# Swapping residues in a minibinder for a sensor of ECF-type sigma factor

The target is a sensor of ECF-type sigma factor from Spirosomataceae.

Target sequence: MKFKPMRTKLLLSTFFLFLSVISFAQKPSGRSGGNMERIKAMKVGLITEKLQLTEEQAKTFWPTYNKFEGEKRQLSRTLREKMKLNAERELTEKEEIKRQDEVFALKAKEVDLAKKYRPEFLQSISAKQYSDLVLAEREFNQMLLRELHERRRERKD

Starting binder: SESSDEEVLEKLFDILLEIVGDEEEAERFLELIIDELEEMAEEGDGDGDEIAEEIEEFLDQAIDAMIDAAREAEEEE

Predicted starting complex, target first:
């Protein structure tokens, strides 16, 4: 029920939400392009700093990172589709169990993907730097969440 | 329509997923943004163009704040 709130459908038109999403994704800025490019540059900077990446390490790290993130994103989209299927229509008992099994399998694939890529990362960075990458990703997301909460609070005040 | 609403929400999720890199986190961000949009609509603005501008401004300011915070973190070393 929380995934599909009726108030969102009643209070905000599809047209205006669509305009906002497109504008956000493609808005030019005076710095280095749209908002997505600014956010990506920020993430690159945080990871580089947190891992203390040397210039030589970065040459092979970033292609591996981008390839891993792209594959992870595909799994994440599929996982979300399966997780929300029972909110889109009523499922039979057998269909619900099948959906749950598919969710478990997709989560296992995420673990398998990480295991597949760790040796590739270790060709360019140390094992400690690989652990720091996991922490840096968490730190980045926590920073974004904190700033979004702060902006939301300031708008109300 | 409900189908059009779902398409827009899926595009927003894809954008957030590309930013945060994790399904649970992207969904958490999506929920927060939807809550804010509902609050903006409830504040009685009523004008659809004005609501869209407020949403864009909210997102833009949040991004700028996040970028500024990241720069401060990098400078501290």
């Amino acid at each position: 029920m929380k995934f599909k709130p009726m108030r969102t459908k009643l209070l905000l038109s599809t047209f205006f939400l669509f305009l906002s999403v497109i504008s956000f994704a493609q808005k030019p800025s005076g710095r280095s392009g749209g908002n997505m490019e600014r956010i990506k540059a920020m993430k690159v900077g945080l990871i580089t700093e947190k891992l203390q990446l040397t210039e030589e390490q970065a040459k092979t790290f970033w292609p591996t990172y981008n390839k891993f993130e792209g594959e992870k994103r595909q799994l994440s989209r599929t996982l979300r589709e399966k997780m929300k299927l029972n909110a889109e229509r009523e499922l039979t008992e057998k269909e619900e169990i099948k959906r749950q099994d598919e969710v478990f399998a997709l989560k296992a694939k995420e673990v398998d993907l990480a295991k597949k890529y760790r040796p590739e990362f270790l060709q360019s960075i140390s094992a400690k730097q690989y652990s720091d990458l996991v922490l840096a990703e968490r730190e980045f997301n926590q920073m974004l969440l904190r700033e979004l909460h702060e902006r939301r609070r300031e708008r109300k005040d | 329509s409900e189908s059009s609403d779902e398409e827009v929400l899926e595009k927003l999720f894809d954008i957030l997923l590309e930013i945060v890199g994790d399904e649970e986190e992207a969904e958490r961000f999506l929920e927060l943004i939807i809550d804010e949009l509902e609050e903006m609509a409830e504040e009685g603005d009523g004008d659809g163009d004005e609501i869209a501008e407020e949403i864009e401004e909210f997102l833009d300011q949040a991004i700028d704040a996040m970028i500024d915070a990241a720069r401060e973190a990098e400078e501290e070393e």

Every structure and binding effect here is computed rather than measured.

## Round 1

Q: Binder F58 rests against target L148 and R151, and binder M66 against target L144 and E147. What does F58W+M66L do?

A: It brings a large predicted loss, so the starting binder remains the parent sequence, the best design so far. The variant cannot be placed reliably on the target, and neither swap can be singled out.

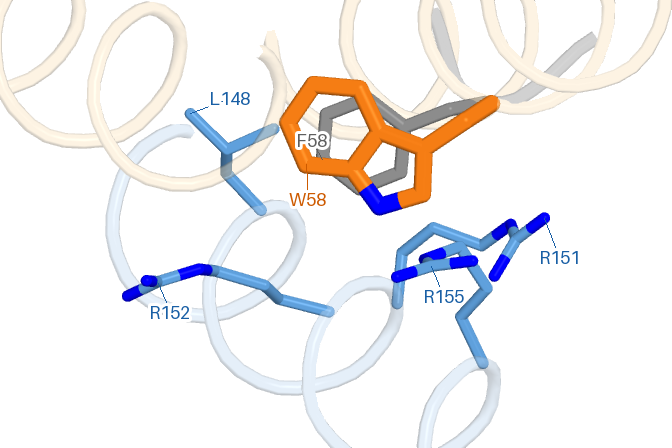
F58W overlaid on the earlier pose, with the old side chain gray, the new one orange, and target L148, R151, R152 and R155 blue. Each close-up shows one of several predicted models, with close polar atoms joined by dashes; the text goes by what most predictions agree on, which may be fewer bonds.

## Round 2

Q: How does F58L fare alone, at the same contact with target L148 and R151?

A: It is predicted to bind far worse and is dropped. No dependable pose emerges; in this sequence, the smaller leucine may not replace the ring's packing.

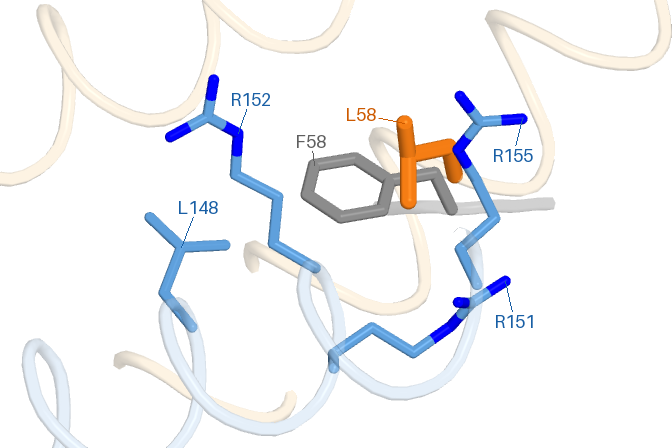
F58L overlaid on the earlier pose, beside target L148 and R151.

## Round 3

Q: Binder L59 lies against target F24. What follows from L59H?

A: The modelled interaction gets weaker, and leucine stays. The pose is uncertain, but polar histidine probably suits a hydrophobic contact less well.

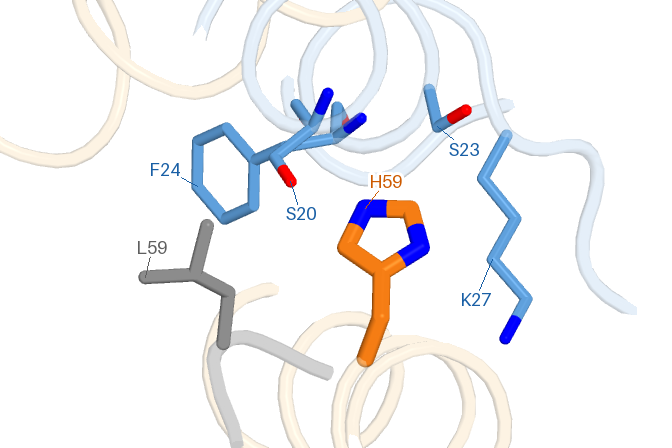
L59H overlaid on the earlier pose, near target F24 and K27.

## Round 4

Q: Binder L12 touches target V21. What is the effect of L12A?

A: The swap is predicted to be beneficial and enters the parent sequence. Alanine makes no lasting contact, but the pose shifts: binder F29 and E56 reach target N141 and M36 respectively, and binder L32 gains a backbone hydrogen bond with target R152. Removing bulk may let the binder settle differently.

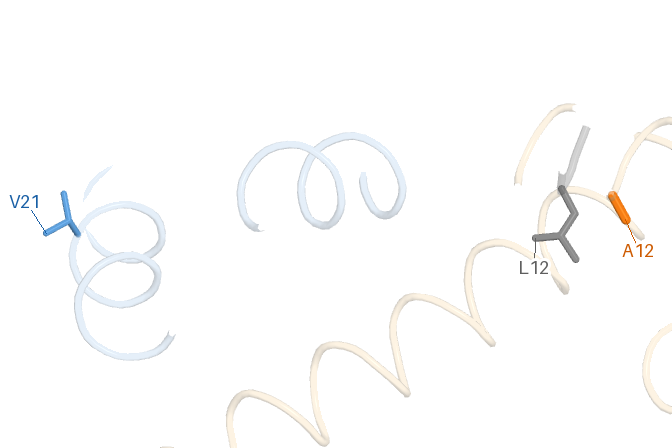
L12A beside target V21.

## Round 5

Q: Binder D60 now touches target N35 and forms a salt bridge with R38. What happens with D60N?

A: A predicted loss leaves the parent sequence unchanged. Asparagine only grazes target N35, and a shifted pose trades the contacts gained in round 4 for others. Losing the salt bridge is a plausible cause in this background.

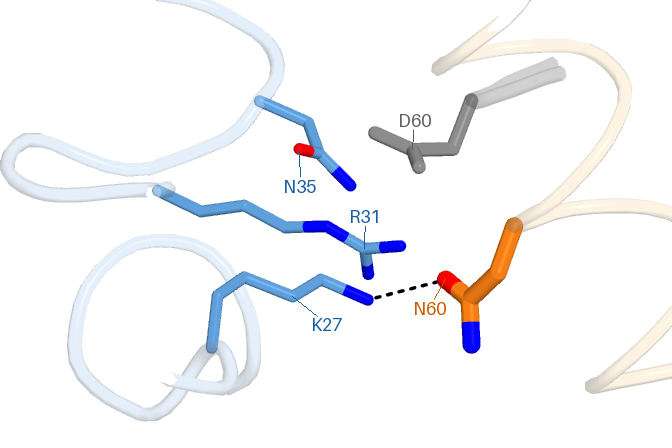
D60N near target K27, R31 and N35, with the old binder overlaid on the new pose.

## Round 6

Q: Binder D22, in a loop, brushes target K72 and S76. What does D22R do?

A: It is predicted to be deleterious and is discarded. The arginine sits near target R138, suggesting charge repulsion, and binder G21 loses its backbone hydrogen bond with target K72.

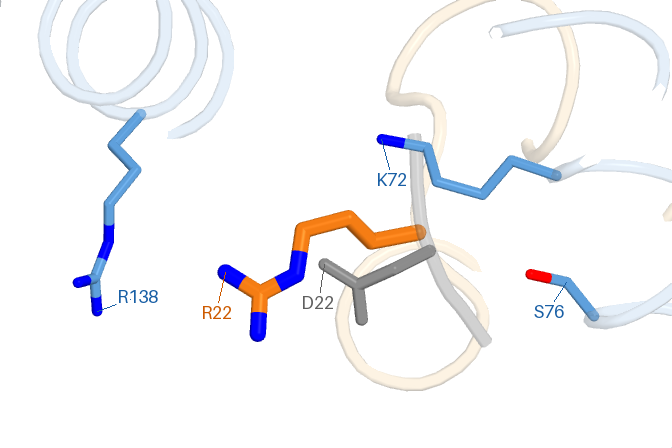
D22R with target K72, S76 and R138.

## Round 7

Q: Binder I19 nestles against target M36, I39 and F140. Binder D22 skims target K72 and S76, binder D35 skims target R152, and binder A70 meets target L12 and F16. How does I19W+D22E+D35E+A70F fare?

A: The modelled interaction gets much weaker, and nothing is kept. With no trustworthy pose, crowding by the new aromatic rings is only a guess.

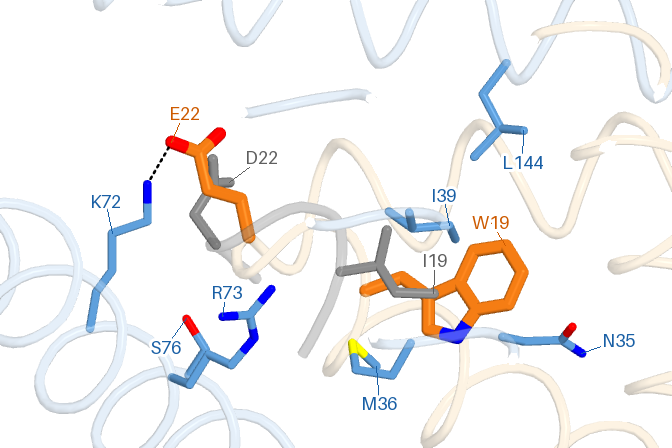
I19W+D22E with target M36, I39, K72 and S76.

## Round 8

Q: Binder D14 and D60 form salt bridges with target R77 and R38 respectively. What comes of D14E+D60L?

A: A large predicted loss rules the pair out, and the pose is unresolved. Leucine cannot form a salt bridge and the longer glutamate may misalign one, so either could be responsible.

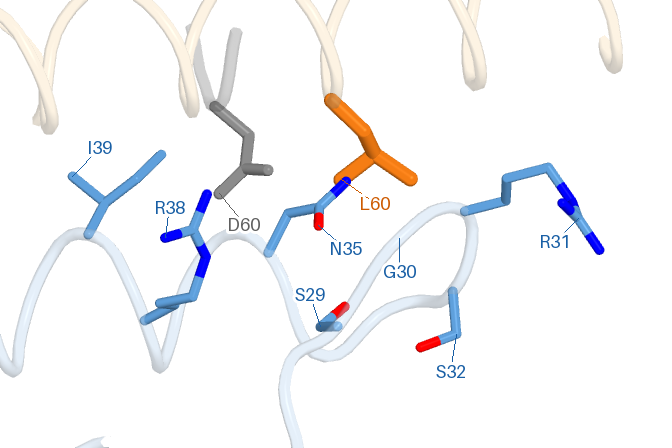
D60L overlaid on the earlier pose, near target N35, R38 and I39.

## Round 9

Q: Binder E23 lies along target S76, L79 and R80, while binder A70 meets target L12 and F16. What about E23R+A70L?

A: The variant is predicted to bind worse and is set aside. It adopts a different pose in which neither new residue holds a contact. Arginine may be unwelcome beside target R80, though its effect is not isolated.

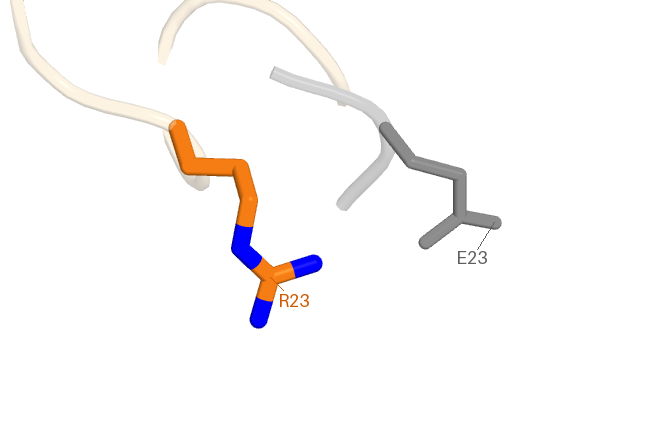
E23R, with the old binder overlaid on the new pose and no target residue near enough to draw.

## Round 10

Q: Binder F29 sits against target N141, L144, L145 and L148, and binder L30 grazes target R80. What does F29G+L30Q do?

A: The pair is predicted to be strongly deleterious and is dropped. No reliable pose is found. Glycine is the likelier culprit, since it removes a well-packed ring and tends to destabilize helices.

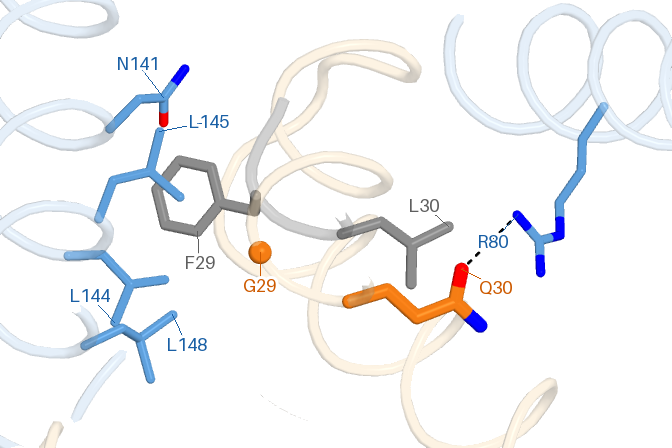
F29G+L30Q with target R80, N141, L144, L145 and L148.

## Round 11

Q: Binder E56 contacts target M36, and binder A65 just reaches target E147. How does E56V+A65L compare with the parent sequence?

A: It gives a predicted loss and is not kept. Valine touches target S32, N35 and M36, and leucine leans on target E147, while binder A70 leaves target L12. These contacts do not clearly explain the result.

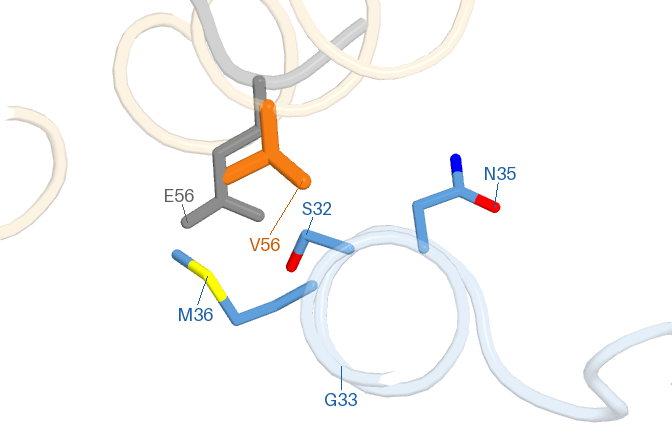
E56V with target S32, N35 and M36.

## Round 12

Q: Binder E27 forms a salt bridge with target R80, which binder L30 brushes. Binder A62 and R71 touch target L148 and F16 respectively. What follows from E27Q+L30M+A62V+R71N?

A: Predicted binding is far worse, so the parent sequence stands. The pose is uncertain; a lost salt bridge or crowding by valine could contribute.

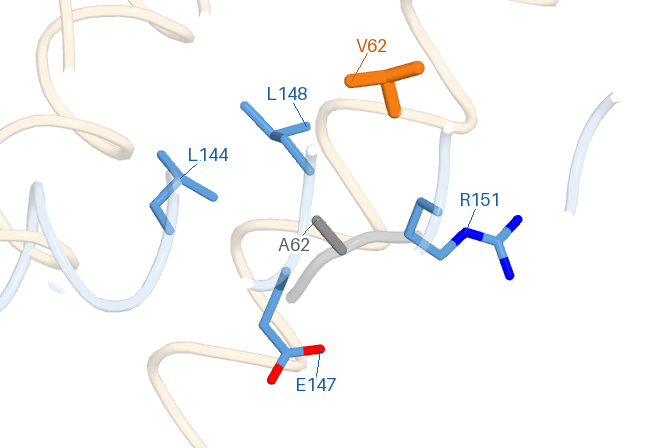
A62V overlaid on the earlier pose, near target L144, E147 and L148.

## Round 13

Q: Binder E23 contacts target S76, L79 and R80, and binder I63 contacts target I39 and M42. Binder A65 skims target E147, and binder E74 skims target S13 and F16. What does E23M+I63L+A65I+E74D do?

A: The modelled interaction gets weaker, and the swaps are discarded. In a shifted pose, binder M23 adds target M83 and binder I65 meets target E147, L148 and R151, while binder D74 holds no contact. Binder L63 leaves target I39 and M42, which may outweigh the added packing.

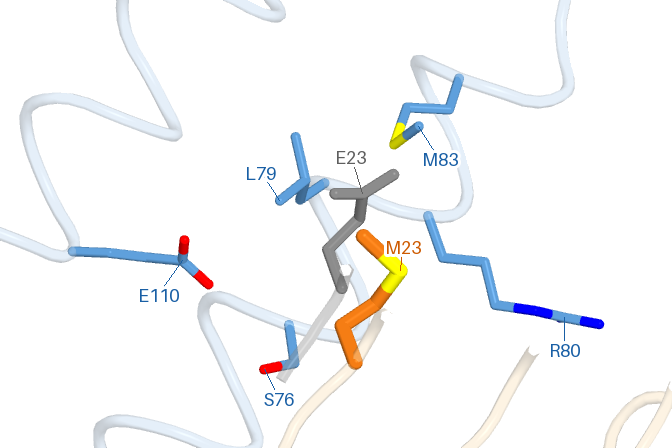
E23M with target S76, L79, R80 and M83.

## Round 14

Q: Binder E24 has no stable contact, and binder L32 meets target H149 and R152. Binder F58 rests on target L148 and R151, and binder D60 engages target N35 and R38. How does E24D+L32V+F58L+D60N fare?

A: It yields a predicted gain and becomes the parent sequence. Valine fits against target L148, H149 and R152, asparagine hydrogen-bonds to target R38 and the N35 backbone, and leucine makes only glancing contacts. Binder R28, I33 and L59 gain target L145, L148 and I39 respectively.

F58L and D60N were each predicted losses alone, so their effects appear to depend on context. Repacking may compensate, but no single swap can take the credit.

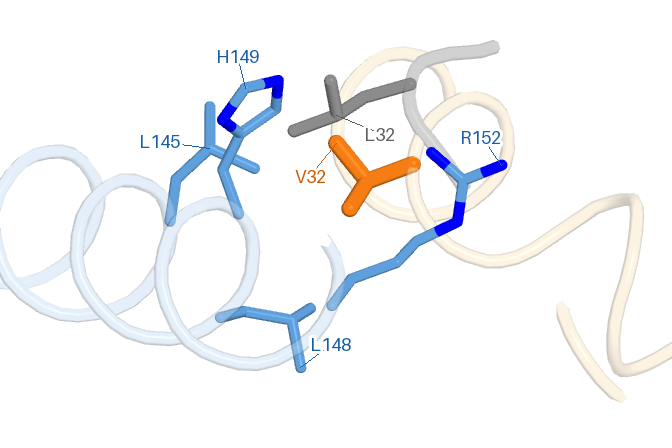
L32V with target L145, L148, H149 and R152.

## Round 15

Q: Binder I19 touches target M36 and I39, with a backbone hydrogen bond to K43. Binder V20 makes both kinds of contact with target N141. What is the effect of I19V+V20T?

A: The pair is predicted to bind better and is carried forward. Those contacts persist, and binder E36 gains packing against target R155. So little changes locally that the reason is unclear.

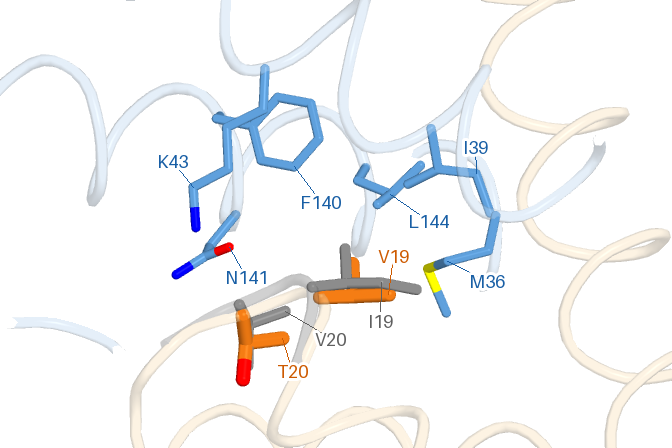
I19V+V20T with target M36, I39, K43 and N141.

## Round 16

Q: Binder M66 lies against target M143, L144 and E147, while the binder's terminal E77 has no lasting contact. What does M66Y+E77Q do?

A: The modelled interaction gets stronger, and both swaps join the parent sequence. Tyrosine reaches target F15, M42 and M143, while binder V19 and E56 gain target F140 and I39 respectively. Glutamine stays unengaged, so the ring's hydrophobic packing is the likelier cause, although it is not tested alone.

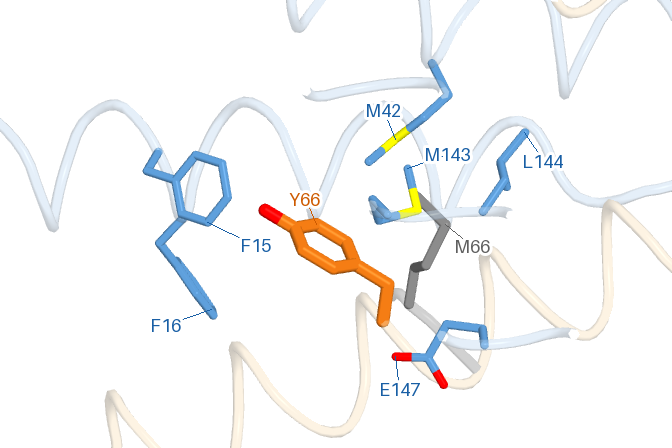
M66Y with target F15, M42 and M143.

## Round 17

Q: Binder D64 forms a salt bridge with target R38, and binder R71 grazes target S23. What happens with D64E+R71E?

A: The predicted loss is large, and neither is kept. The salt bridge survives, and binder E71 holds no contact. Some contacts appear elsewhere, but binder V19 leaves target F140 and binder E36 loses a salt bridge with target R151. This reshuffling may matter, though it hardly explains the size of the loss.

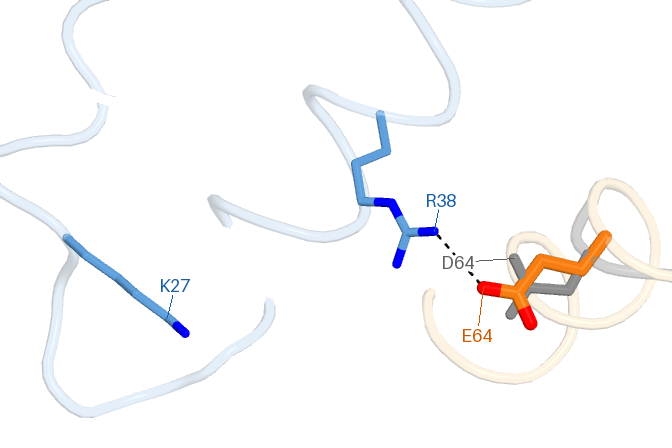
D64E with target K27 and R38.

## Round 18

Q: Binder R28 and A62 touch target L145 and E147 respectively. Binder E56 lies along target N35, M36 and I39, and binder E57 brushes target N35. How does R28Q+E56L+E57Q+A62T fare?

A: The set is predicted to be strongly deleterious and is rejected. Without a dependable pose, the cause remains open.

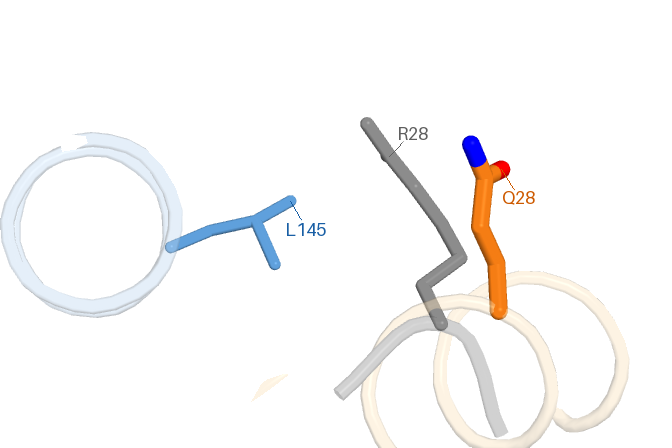
R28Q overlaid on the earlier pose, beside target L145.

## Round 19

Q: Binder K11 has no stable contact, and binder D14 pairs with target R77. What comes of K11E+D14E?

A: The variant is predicted to bind far worse, leaving the parent sequence intact. Its pose is unresolved. D14E also accompanies the loss in round 8, hinting that side-chain length matters here, but it is never tested alone.

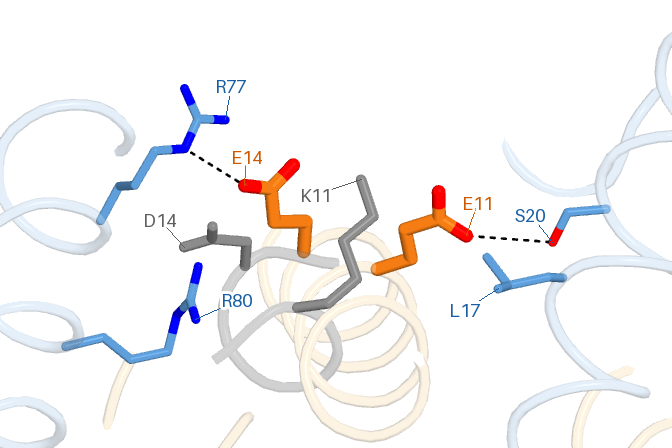
K11E+D14E with target L17, S20, R77 and R80.

## What the predictions favor

The best design carries L12A+I19V+V20T+E24D+L32V+F58L+D60N+M66Y+E77Q. It has a confidently modelled interface and is predicted to bind far better than the start.

Final binder: SESSDEEVLEKAFDILLEVTGDEDEAERFLEVIIDELEEMAEEGDGDGDEIAEEIEELLNQAIDAYIDAAREAEEEQ

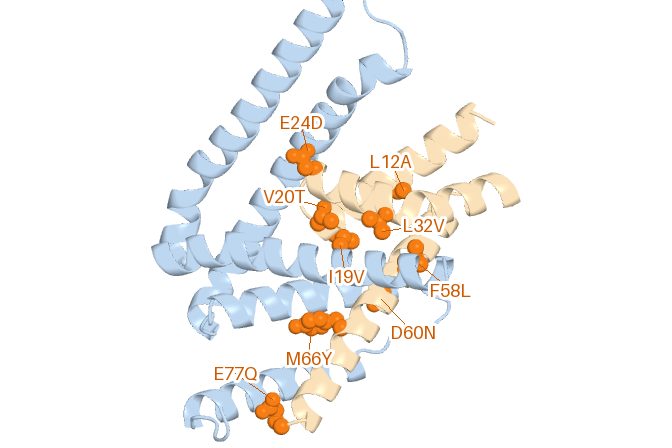
The final complex, with the target pale blue, the binder pale orange and the changed side chains as orange spheres.

The predictions favor covering two hydrophobic patches. Binder F29, V32 and I33 gather around target L148 and its neighbors, while binder V19, I63 and aromatic Y66 cover the region around target I39 and M42. Binder L59 spans both.

Around these patches, the basic target surface suits acidic side chains: binder E10 and E27 pair with target R80, and binder D14, E18, D22 and D64 with target R77, K40, K72 and R38 respectively. Binder E36 and E39 share target R155, while binder T20 and N60 supply hydrogen bonds.

On the binder, the predictions prefer alanine to leucine at 12 and disfavor arginine at 22 and histidine at 59. Less certainly, since the swaps come in groups, they discourage tryptophan at 19, glycine at 29, glutamate at 14 and larger residues at 62 or 70. Leucine at 58 and asparagine at 60 are favored only as part of the combination with E24D+L32V.